Reshaping a minibinder against Polynucleobacter arsenate reductase

The target is arsenate reductase from Polynucleobacter: MKTYNILFLCTHNSGRSIIAEALASTQAKGKFTGYSAGSTPGDTVSPYAIEIAKEHGYDLSKLRSKSWDEYALPDAPHMDFIITVCDNAAGEECPYWPGNPAVAHWGFPDPSLVEGSEEKKRQAYKDVMVGLKKRIDILADLPDESLDSLNIKAIHSQV

The starting binder is a 94-residue miniprotein: RLARRLAADPEADRRFRGLLHSFSVVLRATRPESPEKLRAGAEKYAEYLSARELEDFLVLADVRAAEAGGERREKIRRARGFGEYVLEVKRELQ

Co-folded model of the target and the binder:
Amino acid sequence: MKTYNILFLCTHNSGRSIIAEALASTQAKGKFTGYSAGSTPGDTVSPYAIEIAKEHGYDLSKLRSKSWDEYALPDAPHMDFIITVCDNAAGEECPYWPGNPAVAHWGFPDPSLVEGSEEKKRQAYKDVMVGLKKRIDILADLPDESLDSLNIKAIHSQV
Amino acid sequence: RLARRLAADPEADRRFRGLLHSFSVVLRATRPESPEKLRAGAEKYAEYLSARELEDFLVLADVRAAEAGGERREKIRRARGFGEYVLEVKRELQ
Repeated sequence: MKTYNILFLCTHNSGRSIIAEALASTQAKGKFTGYSAGSTPGDTVSPYAIEIAKEHGYDLSKLRSKSWDEYALPDAPHMDFIITVCDNAAGEECPYWPGNPAVAHWGFPDPSLVEGSEEKKRQAYKDVMVGLKKRIDILADLPDESLDSLNIKAIHSQV
Repeated sequence: RLARRLAADPEADRRFRGLLHSFSVVLRATRPESPEKLRAGAEKYAEYLSARELEDFLVLADVRAAEAGGERREKIRRARGFGEYVLEVKRELQ
């Protein structure tokens, strides 16, 4: 079975894109390897995103906030798909992505902005996780010949 | 001609900015004292960029460098030099 590389982008690479990396890597029966990066990466990964990754059996040693510049380097893995998960990831200085990956946008509200109890904060990240899982499950079920930008974009509007 | 058409095309401009960024990243990461890493970068981009895309980048780089000043002009000039190298490597490998 061919495994596809998906790069999930968000501004800080601390929450939404981290969850997406973990889900794509663990929830598609080996069809995907998830990666993540940010345009302006923060210093740390959100503890709520770490909890979700751990609950799904993802290797926590792989989790770090990192610049999308790493994926423009010659030794970076080749990306088949680029999926942005927040609204501001496509700034004017966006790198050229070698290999012309299929590009889509699956925007989610920023869960780090939720105020309240620890339970409310944790639930905000779980809501993002549920939404991402639905989309990743649909993507994983598509035949390989249907994995293109148009079909990947359409998943967001279907759910 | 070609320079005017490319300068007025929003898609060509977006591609130019993306390549300017990626080439600048490669140049920064390889530093002047690693010709092997610079060559590896050029080979990777030569695999995925057509000669036409590289030529368009070089044309737009000349236009945008002429419009820019200071640090941005120097960034564009360095990235243009790398783009020329990518094109050279691409022709070498064919």

The site on the target runs from helical residues W68, D69 and A72 into a loop carrying L73, P74, D75 and H78, and takes in a second loop with E93, C94, P95, Y96, P98 and G99. The binder meets it mainly with helices 2 and 3. All structures and binding outcomes here are computer predictions, not measurements. Each mutant is built on the running best, initially the starting design, and compared with it. Substitutions always refer to the binder.

What does Y45K do in helix 3? Result: it is predicted to weaken binding greatly. The tyrosine hydrogen bonds to the backbone of target A72 and lies against target Y96 and P98, while the lysine mutant has no reliable placement on the target. A flexible, charged chain is probably a poor stand-in for a ring that spans both parts of the site.

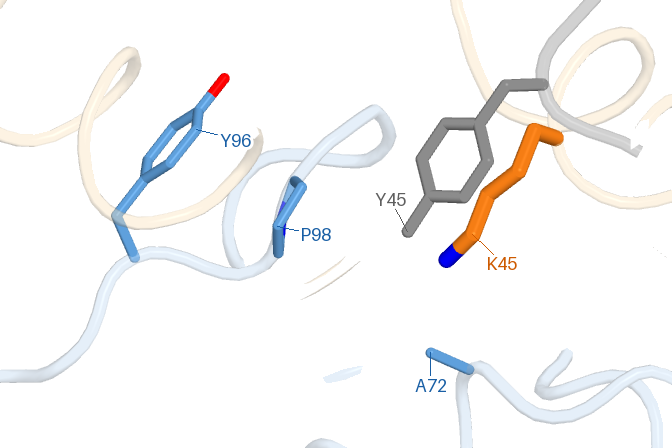
Y45K near target A72, Y96 and P98, with the old side chain in gray, the new one in orange and target residues in blue. Each close-up shows one of several predicted models, with close polar atoms joined by dashes; the text goes by what most predictions agree on, which may be fewer bonds.

How does A29E fare in helix 2? Result: it scores below the running best. The alanine only grazes target L73, and the mutant's binding mode is uncertain. Glutamate may be unwelcome because it brings a charge up to a hydrophobic side chain.

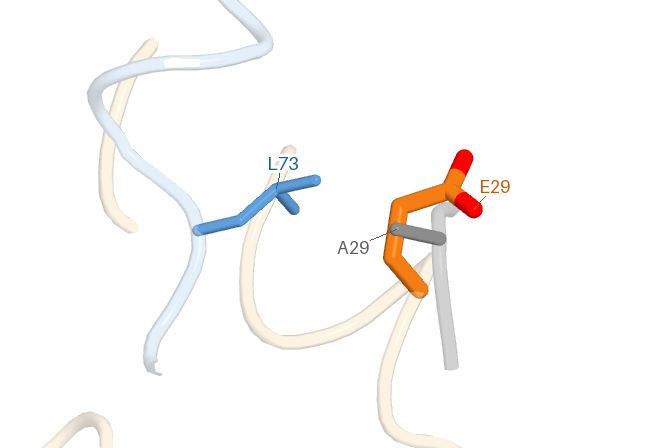
A29E beside target L73.

What about R28Y, on the same helix? Result: the substitution is predicted to be very damaging. The arginine forms a salt bridge with target D69, which a neutral tyrosine cannot reproduce. No dependable complex emerges, suggesting that the charge pair helps hold the helix in place.

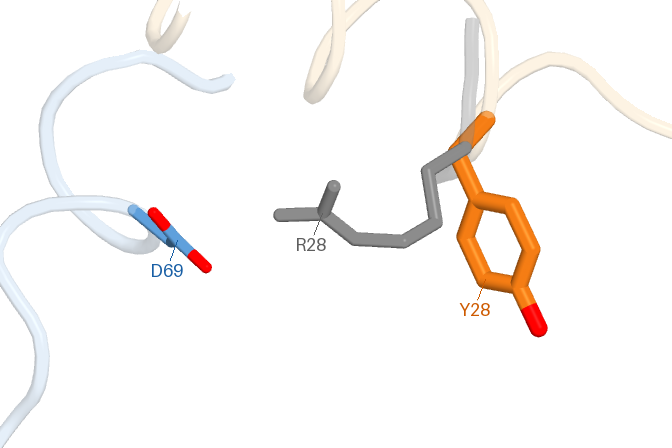
R28Y beside target D69.

What happens with R17K, G18Y and R28F together in helix 2? Result: the mutant scores far below the running best. Binder R17 only brushes target E92 and C94, but G18 makes a backbone-to-backbone hydrogen bond with target Y96, an approach that a bulky ring could obstruct. The bridge to target D69 is also given up. With no convincing bound structure, the blame cannot be divided.

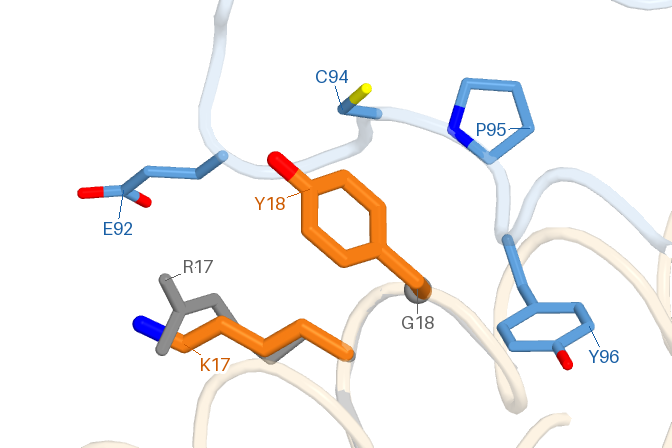
G18Y and R17K overlaid on the earlier design's pose, near target E92, C94, P95 and Y96.

How do L19Y, K44S, Y45R and K75F combine? Result: they are predicted to weaken binding sharply. Beforehand, binder L19 rests on target Y96, K44 hydrogen bonds to the backbone of target L73, P74 and A76, and K75 in helix 5 pairs with target E93. The mutant alters all of these and finds no clear docking position. Swapping binder Y45 for a positive residue may be enough by itself, judging from Y45K.

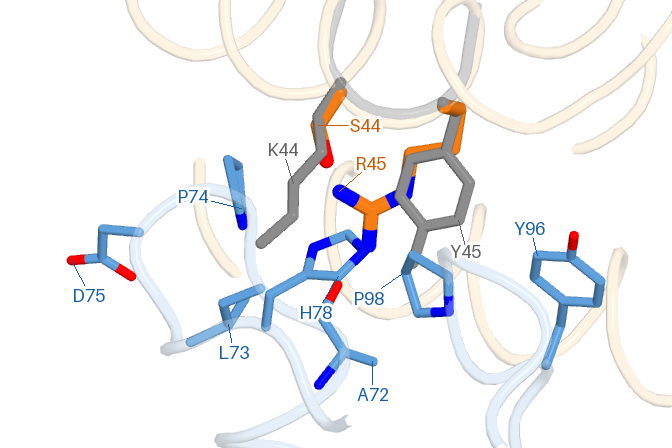
K44S and Y45R overlaid on the earlier design's pose, near target A72, L73, P74, Y96 and P98.

What is the effect of Y48Q in helix 3? Result: it is predicted to be damaging. The tyrosine covers target H78, P98 and G99, whereas the glutamine mutant cannot be placed with confidence. Glutamine can hydrogen bond, but it lacks the broad, flat face that this patch seems to favor.

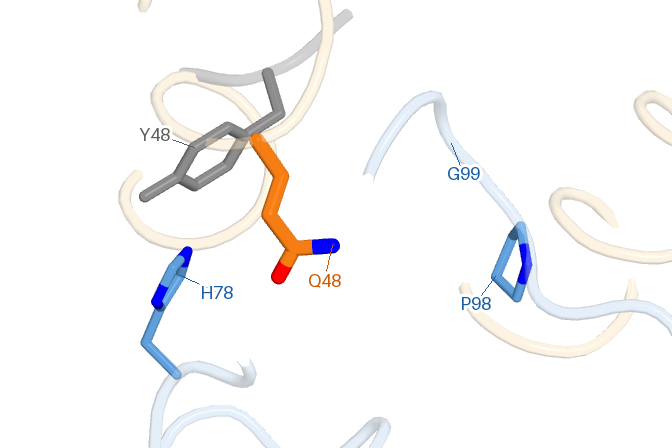
Y48Q near target H78, P98 and G99.

Where do F16N, T30A and K44Y lead? Result: this mutant scores above the running best and replaces it, carrying all three substitutions forward. Binder positions 16 and 30 make no consistent target contact before or after. At 44, the lysine's backbone hydrogen bonds give way to a tyrosine lying against target L73, P74 and P98, a plausible match of ring to nonpolar surface. Binder R15 also settles on target Y96 and A29 on target L73, while the bridge from binder K75 to target E93 disappears. No substitution can be credited individually.

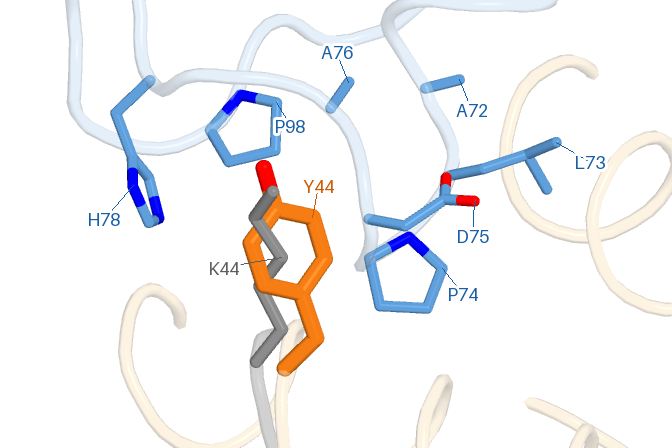
K44Y near target L73, P74, A76 and P98.

What comes of R17E, S22A and A40P? Result: the set is predicted to be severely damaging, and the bound arrangement becomes uncertain. In the running best, binder R17 forms a salt bridge with target E93, so glutamate would turn attraction into repulsion. Alanine removes the hydroxyl of S22, a hydrogen bond partner for the target Y96 backbone. Proline at 40, which just reaches target P74, could distort helix 3. Any of these might contribute.

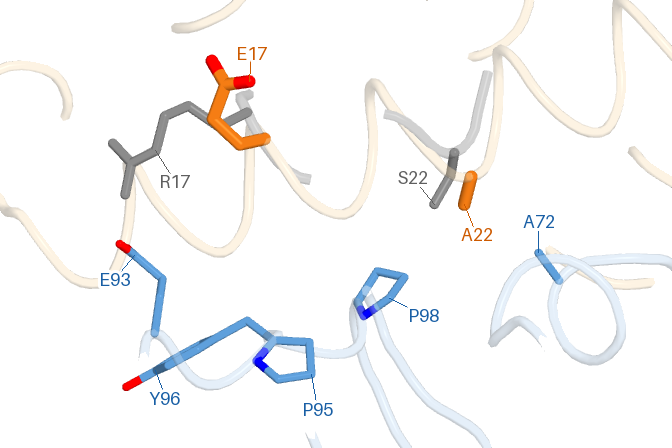
S22A and R17E near target A72, E93, P95 and Y96.

What if L19R, H21I, Y44T and Y45L are made at once? Result: predicted binding weakens greatly, and no trustworthy complex forms. Arginine puts a charge where leucine met target Y96. Isoleucine cannot supply the histidine's hydrogen bond to target D69, and helix 3 loses the rings that lay against target P74, Y96 and P98. The cause could be any or all of these.

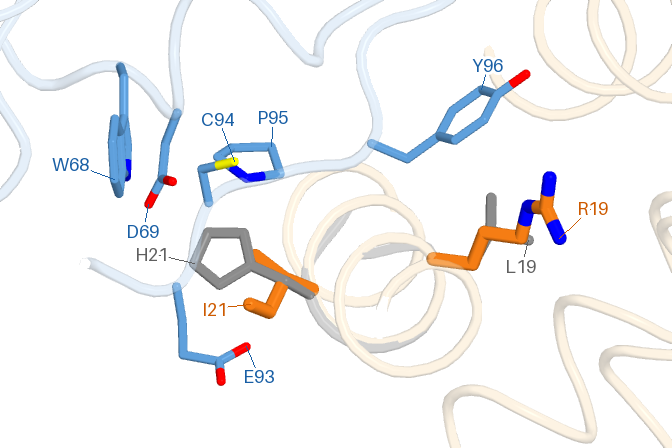
H21I and L19R overlaid on the earlier design's pose, near target D69, P95 and Y96.

How does the combination L19Y, A29T, A40M and Y48D do? Result: it scores far below the running best. Binder Y19 still touches target Y96 and T29 still touches target L73, while M40 finds no lasting partner. The aspartate at 48 hydrogen bonds to target Y96 and the G99 backbone and stays against P98, but no longer reaches H78. Binder R15 also leaves target Y96. These contacts do not obviously explain so large a drop, though stripping water from a carboxylate may cost more than its hydrogen bonds repay.

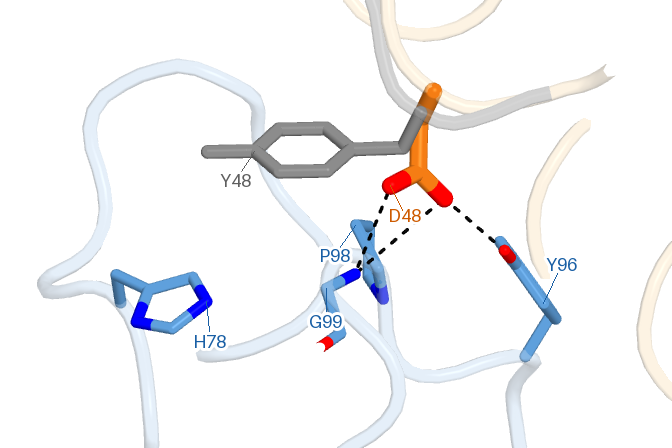
Y48D near target H78, Y96, P98 and G99.

What does G18W do on its own? Result: the mutant is predicted to weaken binding drastically and has no well-defined position on the target. Glycine lets helix 2 come close enough for its backbone to hydrogen bond with that of target Y96. The likeliest reading is that tryptophan has no room there, which also fits the earlier mutant containing G18Y.

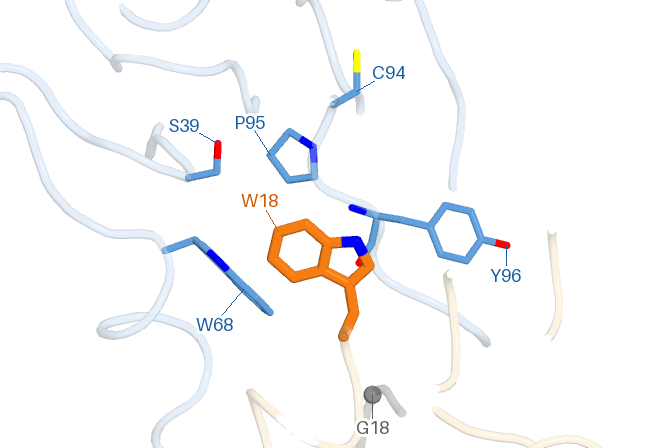
G18W near target W68, C94, P95 and Y96.

And H21R, one helical turn along? Result: it is predicted to be tolerated, scoring about level with the running best, and is not carried forward. The histidine's hydrogen bond to target D69 becomes a salt bridge, and contact with target P95 persists, although binder A29 slips off target L73. Either side chain appears able to pair with the aspartate while leaning on the proline.

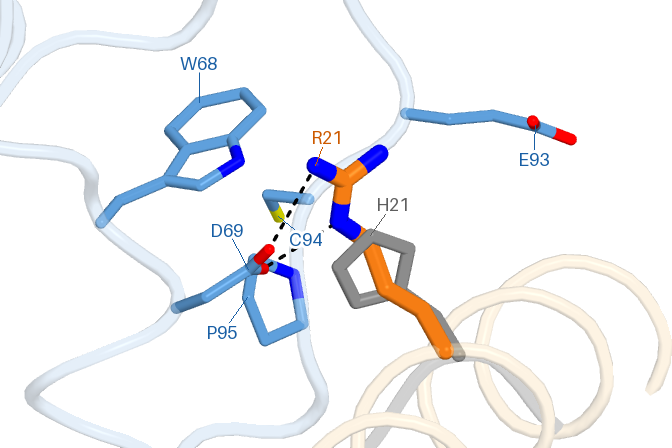
H21R near target D69 and P95.

What follows from R17N, Y44E and Y48Q? Result: together they are predicted to be highly damaging, with no credible docking. Asparagine gives up the salt bridge to target E93, and glutamate brings a charge to the nonpolar surface of target L73, P74 and P98. Y48Q already scored lower on an earlier background, so it probably shares the responsibility.

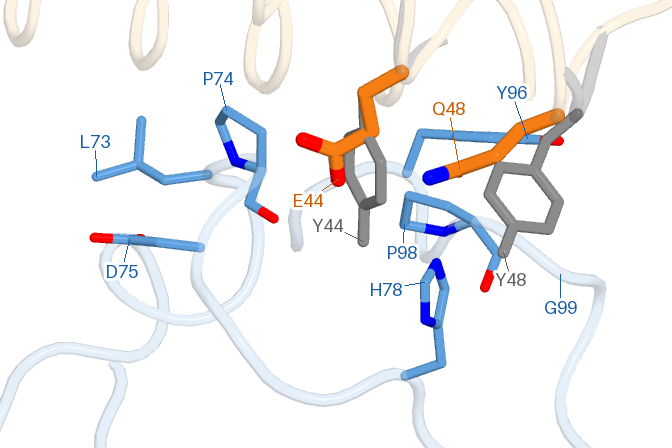
Y48Q and Y44E overlaid on the earlier design's pose, near target L73, P74, H78, P98 and G99.

How does S22N fare in helix 2? Result: it is predicted to strengthen binding and becomes the running best. Like serine, asparagine hydrogen bonds to the backbone of target Y96, but it also presses against target A72 and Y96. Binder Y45 loses touch with target P98. The somewhat larger, still neutral side chain seems to fill spare room without sacrificing the hydrogen bond.

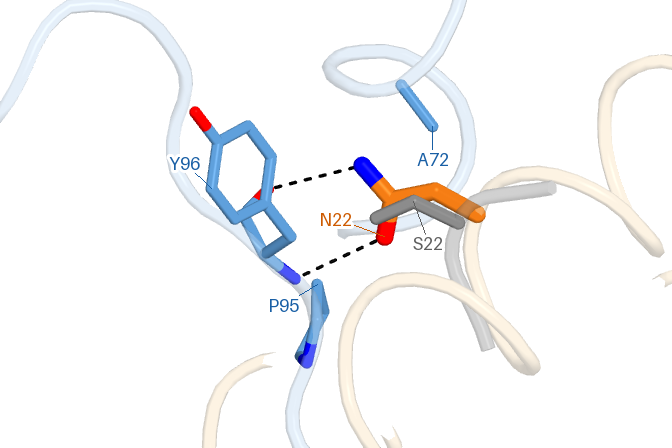
S22N near target A72, P95 and Y96.

What do A40W, Y44H, R77E and R78A bring? Result: the group is predicted to be advantageous, and all four enter the running best. Where alanine hardly reached target P74, tryptophan lies against both P74 and D75. Histidine at 44 keeps the tyrosine's contact with target P74 but drops P98. Binder positions 77 and 78, in helix 5, make no regular target contact in either design. Rings often sit well on proline, so the tryptophan is an appealing explanation, but it is not tested alone.

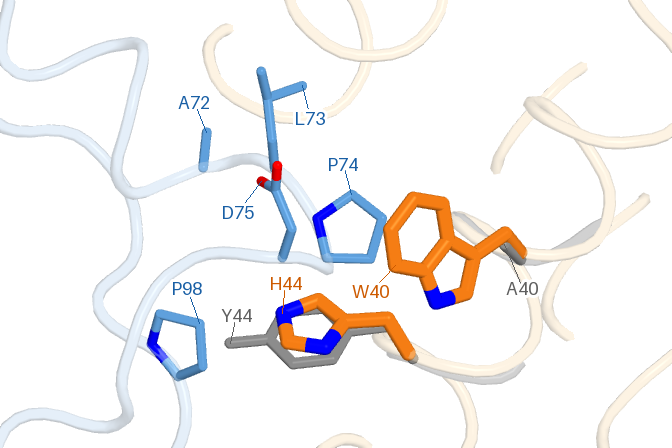
Y44H and A40W near target P74, D75 and P98.

What about H21M, N22D, V25A and L49Q? Result: the mutant scores far below the running best, and its placement is unreliable. Methionine forfeits the hydrogen bond to target D69, and aspartate puts a negative charge near the target Y96 backbone. Alanine shrinks a valine nestled among target D69, A72 and L73, while glutamine replaces a leucine resting on target Y96. Their separate effects are unknown.

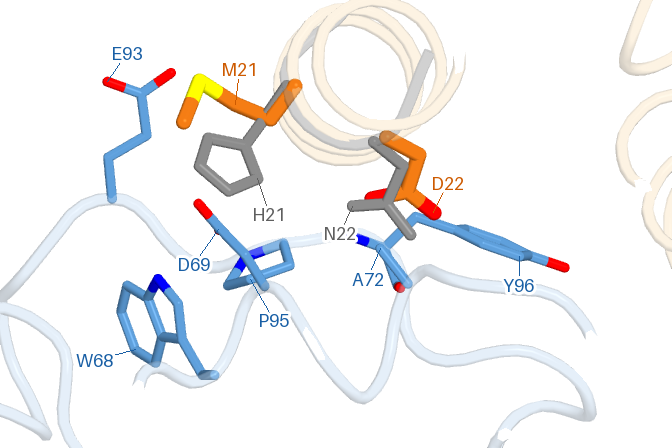
N22D and H21M overlaid on the earlier design's pose, near target D69, A72, P95 and Y96.

What is the effect of R17Y, G18I and A29T? Result: they are predicted to weaken binding severely, leaving no clear binding mode. Binder R17 now only skims target E93, and threonine at 29 has previously kept contact with target L73. Suspicion therefore falls on isoleucine crowding the backbone approach to target Y96, in line with G18W, though this mutant does not isolate it.

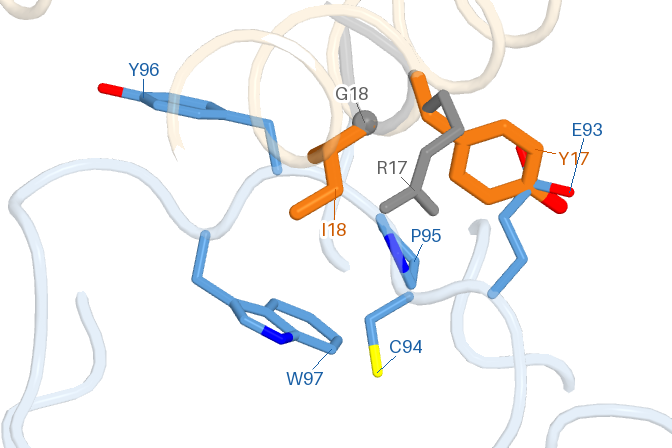
G18I and R17Y overlaid on the earlier design's pose, near target E93, C94, P95 and Y96.

The best design overall carries F16N, S22N, T30A, A40W, K44H, R77E and R78A. It scores far above the start, and its interface is predicted with confidence.

Its sequence is: RLARRLAADPEADRRNRGLLHNFSVVLRAARPESPEKLRWGAEHYAEYLSARELEDFLVLADVRAAEAGGERREKIEAARGFGEYVLEVKRELQ

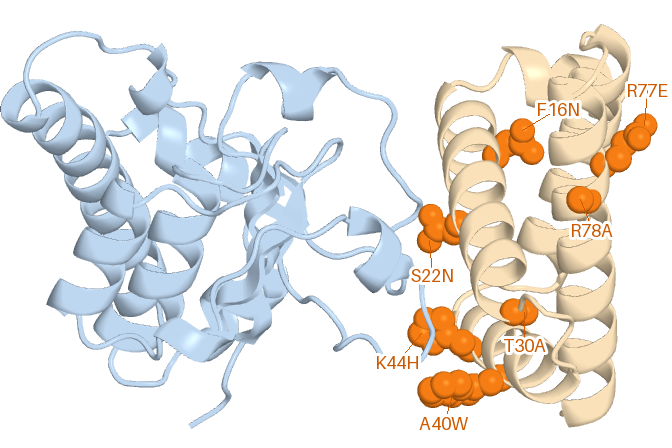
The final complex, with the target in pale blue, the binder in pale orange and side chains that differ from the start as orange spheres.

The predictions favor a binder that closely surrounds target Y96. That means glycine at binder position 18 for the backbone hydrogen bond, and a neutral hydrogen bonding residue at 22, preferably asparagine over serine. Binder R15, L19 and L49 complete the enclosure, though none is tested alone. Target D69 is best met by arginine at 28 and histidine or arginine at 21, with binder V25 and A29 offering compact nonpolar surfaces to target L73.

On helix 3, the predictions favor rings: tyrosine at 45 between target A72 and Y96, and tyrosine at 48 over target H78, P98 and G99. Tryptophan at 40 and histidine or tyrosine at 44 suit target P74, on evidence from combined substitutions only. The changes to avoid, by these predictions, are bulk at 18, loss of the positive charge at 28, a negative charge at 29, and charged or flexible polar replacements for the tyrosines at 45 and 48.